Target, a hydrogenase maturation protease from Thermoprotei (possibly one domain of it): MYEKINREDELVEILEKFIIPKKTAIIGLGNELRCDDAFGVLVTNALQKILPPHIGNCVKIVTASTNPEAFLDVFDSYENIIVLDTLAPSLNNKGLMATELDPEFMEEYRLTTHSVSLGKLISGKKTLLIGIYASCLDYEIKISLQTAKAMSMVIRSVYKSLLSRCNLIE

Starting binder, a nanobody: EVQLQASGGGLVQPGGSLRLSCAASGITSTILAMSWYRQAPGKQREVVATIARGGIIAYQDSVEGRFTISRDMAKNTVYLQMNSLKPEDTAVYFCNAELLSLGQTEYWGQGTQVTVSS

Here is the predicted structure of the unmutated complex.
């Protein structure tokens, strides 16, 4: 069951419930050369640069791009996985969504070119997908306005959730 | 306090050009994005262009190819170069900043009028 995200506080609530300190990894998927498919990659790259070291030590952040299999050690080491990815364009669904992935749904879930490979990597783990429905998937270095605004919301939501969940002294 | 100062509006003929500037002061946290919005009479305010951290730039379809957003990171200033202006570009233009903050995350400048008319 997916949930459309219209406001930052909705996403913060979902993330706060899902994040477990030192047991959660955030994985950015996508192809930077393919318009909005850069979403997950750009978000995790930004988070790696802007999060303070003590907050960054609370969660593992990885930019896996099109090759999540290269990060098997991360999938093996963390119980809760947050996947940031781009979803195929949809006439009925737009914008940002979040859903916990059910292993039973993985084969029916045509979200990305990596859904089958990803299913094996997340087997036995709690997984939250945060996805953006693409407005553009052309092969060019470009991003739609909708996706750019969603990136800012996701970055702020992750930051706020980590401050809340990582139990940091001021 | 965070303040955004927009300037550069004016009256121009169709096909003309204008350059808007928005200088941010009082910034104490990371700027995630700076954007230009516009609001025509009787219409909702809409985002026209954004420039985000990491050099990520996006445009509304109707202005892509004609407008260019850029920034001077040293001055915390964002620019909107508007070329090939059309009557439908007539609006009040507002700059916006999104900050990485637990408190207020979004700040707006005063509008600057752009009028494209014969």
């Amino acid at each position: 069951m997916y949930e459309k995200i219209n406001r930052e506080d909705e996403l913060v609530e979902i993330l706060e419930k899902f994040i477990i300190p030192k047991k959660t990894a955030i994985i950015g998927l996508g192809n930077e050369l393919r318009c909005d498919d850069a979403f997950g990659v750009l978000v995790t790259n930004a988070l790696q640069k802007i999060l303070p070291p003590h907050i960054g030590n609370c969660v593992k952040i990885v930019t896996a791009s099109t090759n999540p299999e290269a990060f098997l050690d991360v999938f093996d080491s963390y119980e809760n996985i947050i996947v940031l990815d781009t979803l195929a364009p949809s006439l009925n669904n737009k914008g940002l969504m979040a859903t916990e992935l059910d292993p039973e749904f993985m084969e029916e879930y045509r979200l990305t070119t990596h859904s089958v490979s990803l299913g094996k990597l997340i087997s036995g783990k709690k997984t939250l997908l945060i996805g953006i429905y693409a407005s553009c998937l052309d092969y060019e270095i470009k991003i739609s306005l909708q996706t750019a605004k969603a990136m800012s919301m996701v970055i702020r939501s992750v930051y706020k959730s980590l401050l809340s969940r990582c139990n940091l002294i001021e | 306090e965070v303040q955004l100062q927009a300037s550069g509006g004016g009256l121009v003929q169709p096909g003309g050009s204008l350059r808007l500037s928005c200088a941010a002061s009082g910034i104490t946290s990371t700027i995630l994005a700076m954007s230009w919005y516009r609001q025509a009479p009787g219409k909702q305010r809409e985002v026209v262009a954004t420039i985000a951290r990491g050099g990520i730039i996006a445009y509304q379809d109707s202005v892509e190819g004609r407008f260019t957003i850029s920034r001077d990171m040293a001055k915390n200033t964002v620019y909107l170069q508007m070329n090939s202006l059309k009557p439908e570009d007539t609006a009040v233009y507002f700059c916006n900043a999104e900050l990485l903050s637990l408190g207020q995350t979004e700040y707006w400048g005063q509008g600057t009028q752009v009028t494209v008319s014969s």

The site is a helical surface with an adjoining loop. It offers hydrophobic target residues such as Leu42, Ile50, Ile143 and Leu145, alongside positively charged Lys142, Lys149 and Arg156. Both chains are numbered sequentially, without an antibody numbering scheme.

All structures here are models, and every binding verdict is a prediction drawn from them, not a measurement. Each mutant is built on the best binder so far, the incumbent, and compared with it.

## Mutant 1

Q: Leu32Ser with Arg53Ile would impair predicted recognition of the target. True?

A: Not true; predicted recognition improves, and both replacements carry forward. In CDR1, Ser32 gives up leucine's packing against target Ile155 and Arg156. In CDR2, Ile53 keeps the contact with target Ile50 and adds Ala46. An uncharged side chain plausibly suits this hydrophobic patch, though neither replacement is tested alone.

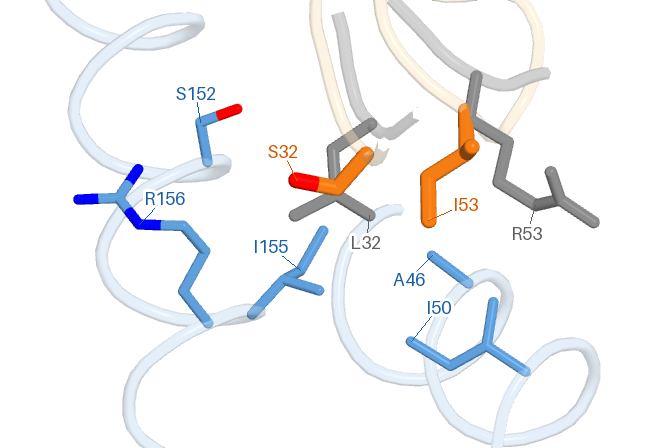
Leu32Ser and Arg53Ile near target Ala46, Ile50, Ile155 and Arg156, with old side chains gray, new ones orange and target residues blue. Dashes in these pictures mark polar contacts in a single prediction; some don't hold up in repeat predictions, and the text doesn't count them.

## Mutant 2

Q: Is the Thr50Asn, Ser101Asp mutant predicted to bind worse than the incumbent?

A: Yes, worse. Thr50 in CDR2 rests against target Leu145 and Lys149, whereas the more polar asparagine keeps only Lys149. Binder Glu98 also loses its hydrogen bond to target Ser152. A new backbone hydrogen bond between Asp101 in CDR3 and target Lys160 apparently cannot compensate.

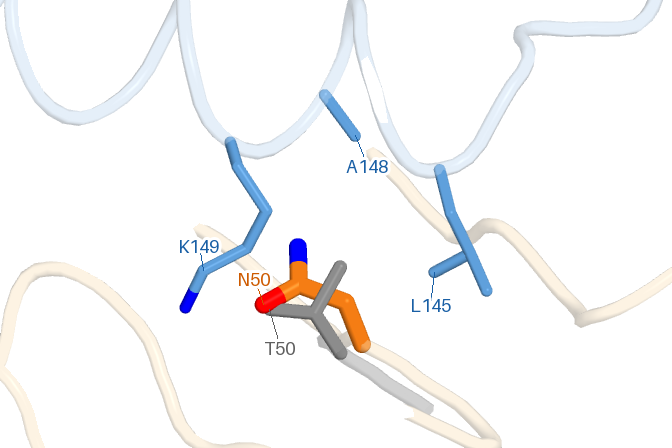
Thr50Asn beside target Leu145, Ala148 and Lys149.

## Mutant 3

Q: Are Ser32Gly and Thr105Ile likely to harm predicted binding?

A: Yes, severely. Gly32 loses serine's faint contact with target Arg156. In CDR3, Ile105 packs against Arg156 but lacks the hydroxyl that bonded to target Glu8. Binder Glu98 again loses its bond to target Ser152. Lost polar contacts and a more flexible CDR1 may both contribute.

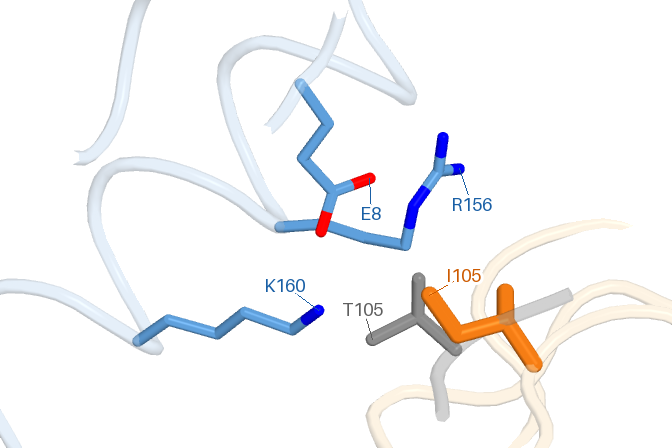
Thr105Ile with target Glu8, Arg156 and Lys160.

## Mutant 4

Q: With Ala52Trp and Thr105Arg, would the modeled complex be more or less stable?

A: Much less stable, and the model cannot place the binder reliably. Ala52 in CDR2 has no lasting target contact, while Thr105 bonds to target Glu8. Tryptophan may be too bulky, or arginine unwelcome near target Arg156, but without a trustworthy pose these are guesses.

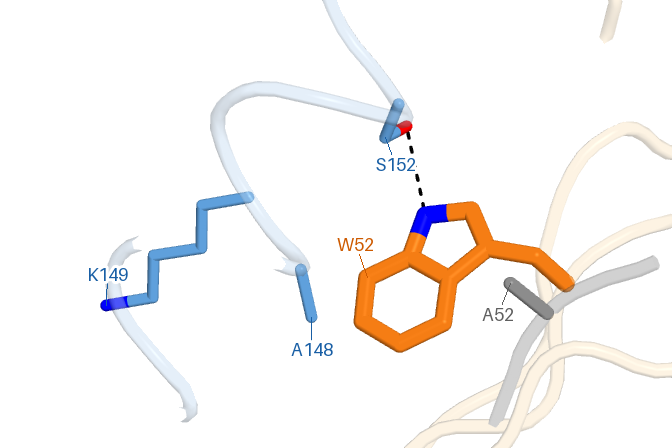
Ala52Trp near target Ala148, Lys149 and Ser152.

## Mutant 5

Q: Ala52Val with Leu99Val would impair predicted recognition. True?

A: Not true; predicted recognition improves, and this pair joins the incumbent. Val52 reaches target Ala148, Met151 and Ser152, apparently filling space that alanine leaves empty. Position 99 in CDR3 only grazes target Arg156, before and after. Binder Ser32 gains a hydrogen bond to target Ser152. The contacts point toward Val52, without separating the two replacements.

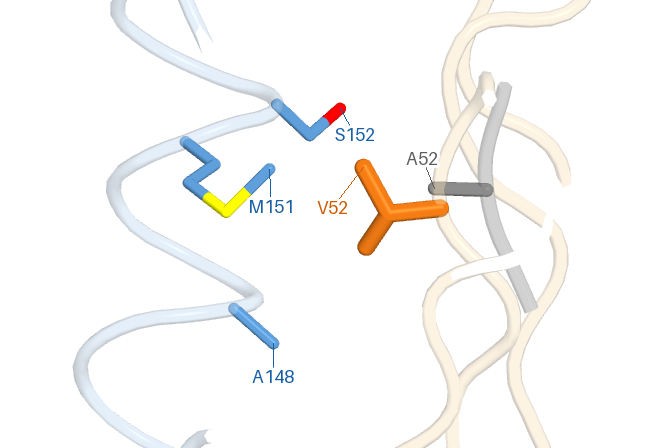
Ala52Val with target Ala148, Met151 and Ser152.

## Mutant 6

Q: Is the Thr50Phe, Val99Trp mutant a worse predicted binder than the incumbent?

A: Yes, worse. Phe50 trades target Leu145 for Ala148 and Ser152, while Trp99 remains peripheral. Target Lys149 loses both its hydrogen bond with binder Ser35 and its salt bridge with binder Glu98. The ring at position 50 may crowd the lysine away from its partners.

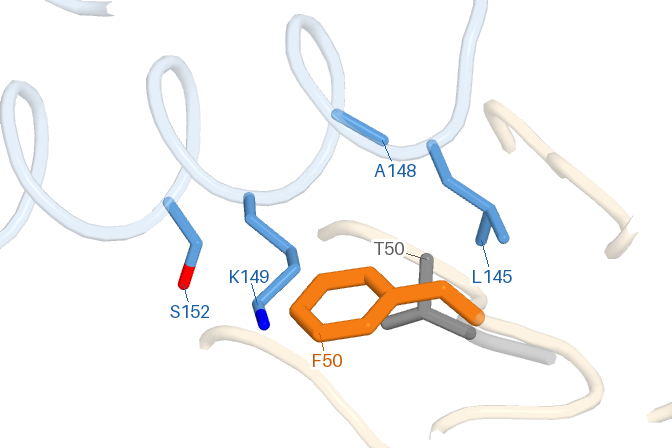
Thr50Phe among target Leu145, Ala148, Lys149 and Ser152.

## Mutant 7

Q: Are Val52Ile and Leu102Gln expected to harm binding?

A: No, they look neutral, so the incumbent stays. Ile52 keeps only target Met151 of valine's partners. In CDR3, Gln102 still lies against target Leu163 and exchanges packing on Lys160 for a backbone hydrogen bond. This end of the interface seems to tolerate a polar residue.

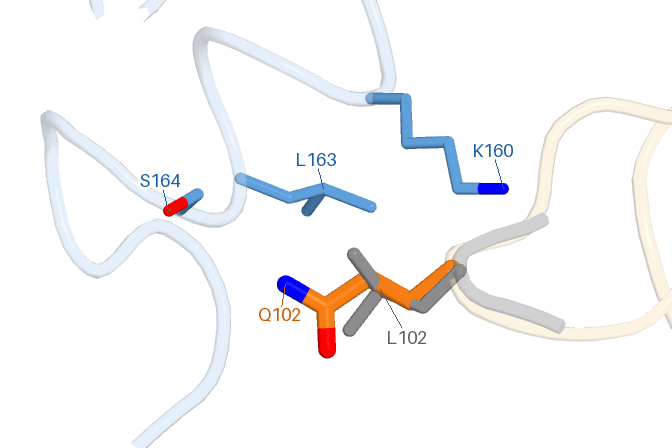
Leu102Gln near target Lys160, Leu163 and Ser164.

## Mutant 8

Q: Would Ala58Met with Tyr59Ile make the modeled complex more or less stable?

A: Far less stable, with no dependable pose. In the incumbent's CDR2, Ala58 sits against target Leu145, which Tyr59 only brushes. There may be too little room for methionine, but no new contacts are available to check this.

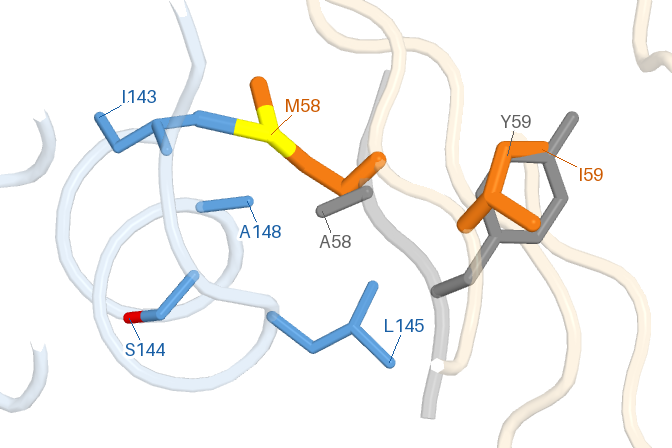
Ala58Met and Tyr59Ile near target Ile143, Ser144, Leu145 and Ala148.

## Mutant 9

Q: Asn96Ser with Ser101Lys would impair predicted recognition. True?

A: Not true; predicted recognition holds steady, and neither is kept. Ser96 in CDR3 loses asparagine's marginal contact with target Lys149. Lys101, like serine, skims target Tyr159 and Lys160, and it approaches Glu170 without forming a salt bridge. Both positions appear peripheral.

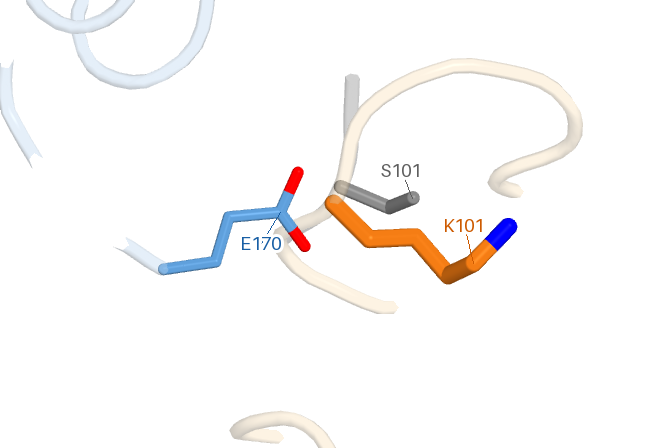
Ser101Lys with target Glu170.

## Mutant 10

Q: Is the Ser32Thr, Ile53Phe mutant predicted to bind worse than the incumbent?

A: No, they are comparable, and the incumbent stands. Thr32 preserves the hydrogen bond to target Ser152. Phe53 packs against target Ala46, Lys49 and Ile50, where isoleucine now makes only light contact. Binder Leu100 and Leu102 lose target Ile155 and Lys160 respectively, perhaps canceling the gain.

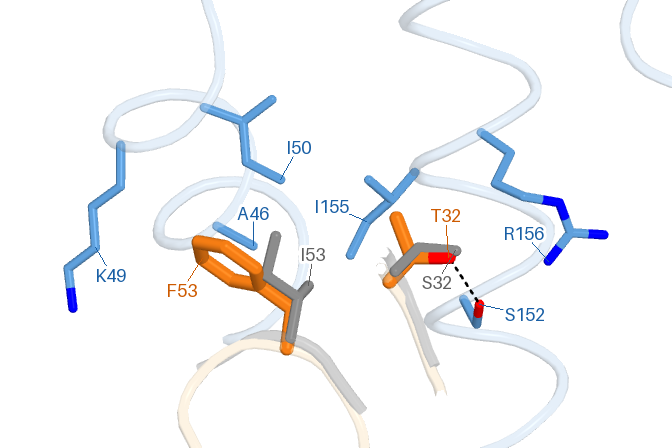
Ile53Phe and Ser32Thr with target Ala46, Lys49, Ile50, Ser152 and Arg156.

## Mutant 11

Q: Are Ser35Thr and Thr50Tyr likely to harm predicted binding?

A: Yes, likely harmful. Thr35 in CDR1 drops serine's hydrogen bond to target Lys149. Tyr50 leaves target Leu145, packs on Ala148, Lys149 and Ser152, and hydrogen-bonds to Ser152, while binder Ser32 loses that same partner. As with phenylalanine, a ring here seems to disturb neighboring contacts.

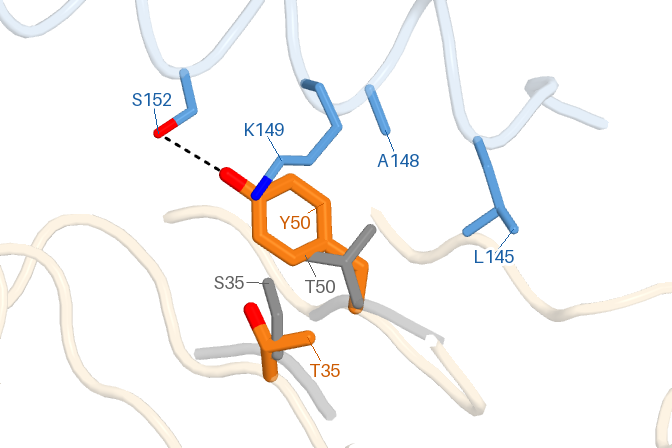
Thr50Tyr and Ser35Thr near target Leu145, Ala148, Lys149 and Ser152.

## Mutant 12

Q: With Leu100Phe and Leu102Gly, would the modeled complex be more or less stable?

A: About equally stable, so neither carries forward. Phe100 in CDR3 keeps leucine's partners, target Ile50, Ile155, Arg156 and Tyr159. Gly102 loses target Leu163 and scarcely reaches Lys160. That packing may be dispensable, or offset by gains such as binder Ser32 bonding to target Arg156.

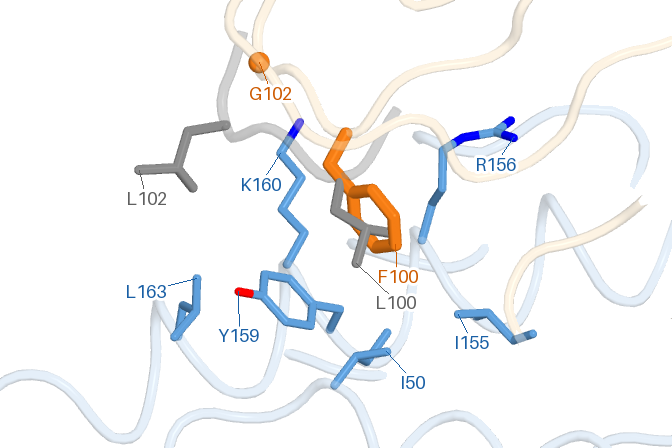
Leu100Phe and Leu102Gly with target Ile50, Ile155, Arg156, Tyr159, Lys160 and Leu163.

## Mutant 13

Q: Tyr59Arg with Ser101Ala would impair predicted recognition. True?

A: Not true; the prediction is essentially unchanged, as is the incumbent. Position 59 still just brushes target Leu145, and position 101 target Tyr159 and Lys160. The salt bridge from binder Glu64 to target Lys142 disappears at no evident net cost.

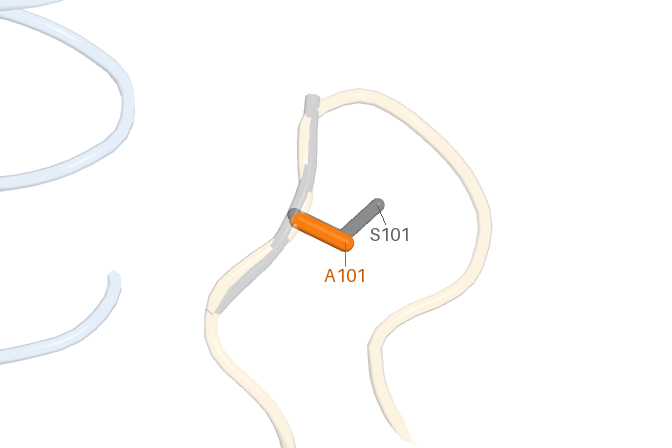
Ser101Ala, with no target residue close enough to be drawn.

## Mutant 14

Q: Is the Ala58Leu, Tyr59His mutant a worse predicted binder than the incumbent?

A: Yes, far worse. Leu58 adds target Ile143 and Ala148 to alanine's contact with Leu145, while His59 stays marginal. The lost contacts, including binder Glu64 with target Lys142, match those of neutral mutant 13 and explain little. Crowding at position 58 is plausible and would also fit methionine.

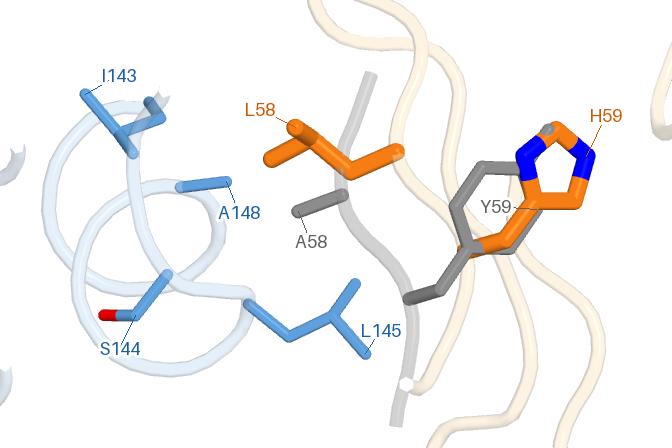
Ala58Leu and Tyr59His near target Ile143, Ser144, Leu145 and Ala148.

## Mutant 15

Q: Are Ser32Leu and Ile56Thr expected to harm binding?

A: No, they are predicted to help, and both enter the incumbent. The restored Leu32 trades a hydrogen bond to target Ser152 for packing on Ser152 and Ile155. Thr56 in CDR2 keeps target Leu42 and Ile143 and adds Lys142. Binder Ile57 gains a backbone-to-backbone hydrogen bond with target Ile143, which binder Val52 now touches too. CDR2 may be settling closer to the target loop, outweighing the loss of binder Ser35's bond to target Lys149.

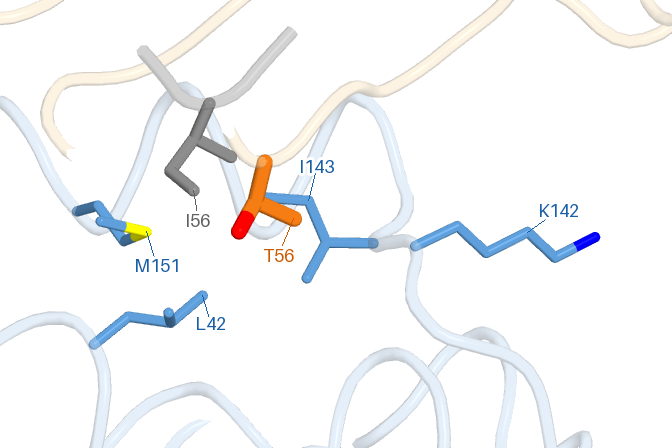
Ile56Thr with target Leu42, Lys142, Ile143 and Met151.

## Mutant 16

Q: Would Tyr59Trp with Leu100Ala make the modeled complex more or less stable?

A: About equally stable; neither is retained. Trp59 packs against target Lys142, beyond tyrosine's light contacts with Ile143 and Leu145. Ala100 keeps target Tyr159 but loses Ile50 and Arg156. Binder Leu32 picks up target Ile50, perhaps covering the gap.

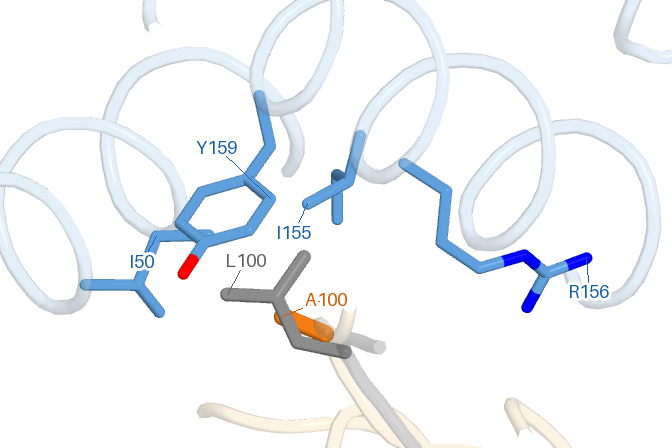
Leu100Ala near target Ile50, Ile155, Arg156 and Tyr159.

## Mutant 17

Q: Ile57Phe with Leu100Pro would impair predicted recognition. True?

A: Not true; predicted recognition stays level, and the incumbent remains. Phe57 adds packing on target Lys142 and preserves the bond to Ile143, as a backbone interaction can across different side chains. Pro100 keeps target Ile50 and Tyr159 but loses Arg156.

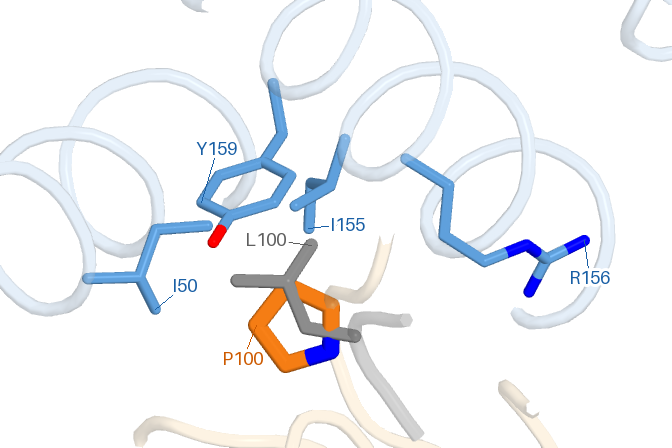
Leu100Pro with target Ile50, Ile155, Arg156 and Tyr159.

## Mutant 18

Q: Is the Val52Ile, Leu100Phe mutant predicted to bind worse than the incumbent?

A: Yes, worse. Ile52 loses target Ile143, Phe100 trades target Arg156 for Ile155, and binder Thr56 leaves target Leu42 and Lys142. Each replacement appeared earlier in a neutral pair, so their combined bulk, or the changed setting, may disturb CDR2's fit.

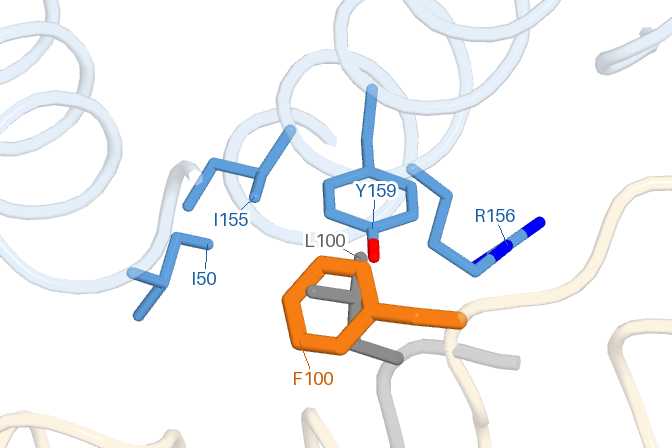
Leu100Phe among target Ile50, Ile155, Arg156 and Tyr159.

## The final binder

Mutant 15 is the overall best, with a confidently modeled interface and far better predicted binding than the start. Its net replacements are Ala52Val, Arg53Ile, Ile56Thr and Leu99Val.

Final sequence: EVQLQASGGGLVQPGGSLRLSCAASGITSTILAMSWYRQAPGKQREVVATIVIGGTIAYQDSVEGRFTISRDMAKNTVYLQMNSLKPEDTAVYFCNAEVLSLGQTEYWGQGTQVTVSS

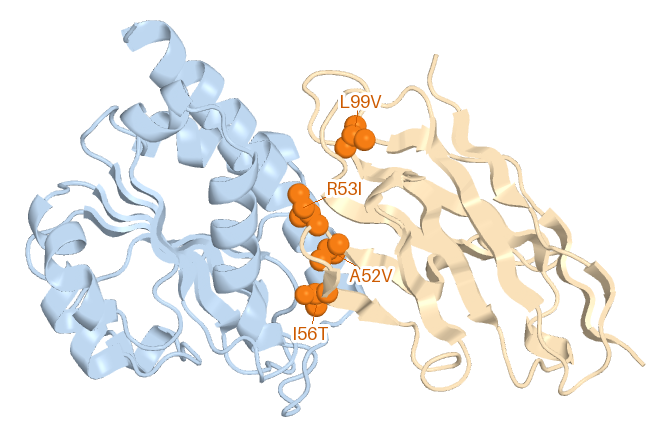
The final complex, with the target pale blue, the binder pale orange and side chains that differ from the start as orange spheres.

## What this target wants

The predictions favor a compact CDR2: binder Val52 against target Ile143, Ala148 and Met151, Thr56 against Leu42 and the loop, and position 57 bonded to the backbone of Ile143. A hydrophobic residue appears to suit binder position 53.

Along the helix, the favored design sets binder Leu32 against target Ser152 and Ile155. Binder Glu98 forms salt bridges with target Lys149 and Arg156, and Glu106 also pairs with Lys149. Acidic partners suit these positive charges, although neither glutamate is varied. Binder positions 100 and 102 cover the region around target Tyr159 and Leu163 yet accept several side chains, as do 59 and 101.

The predictions favor keeping binder Thr50, Ala58 and Thr105, since every mutant that replaces one fares worse. Rings at 50, larger side chains at 58 and tryptophan at 52 look best avoided. Because all replacements come in pairs, these preferences remain inferences.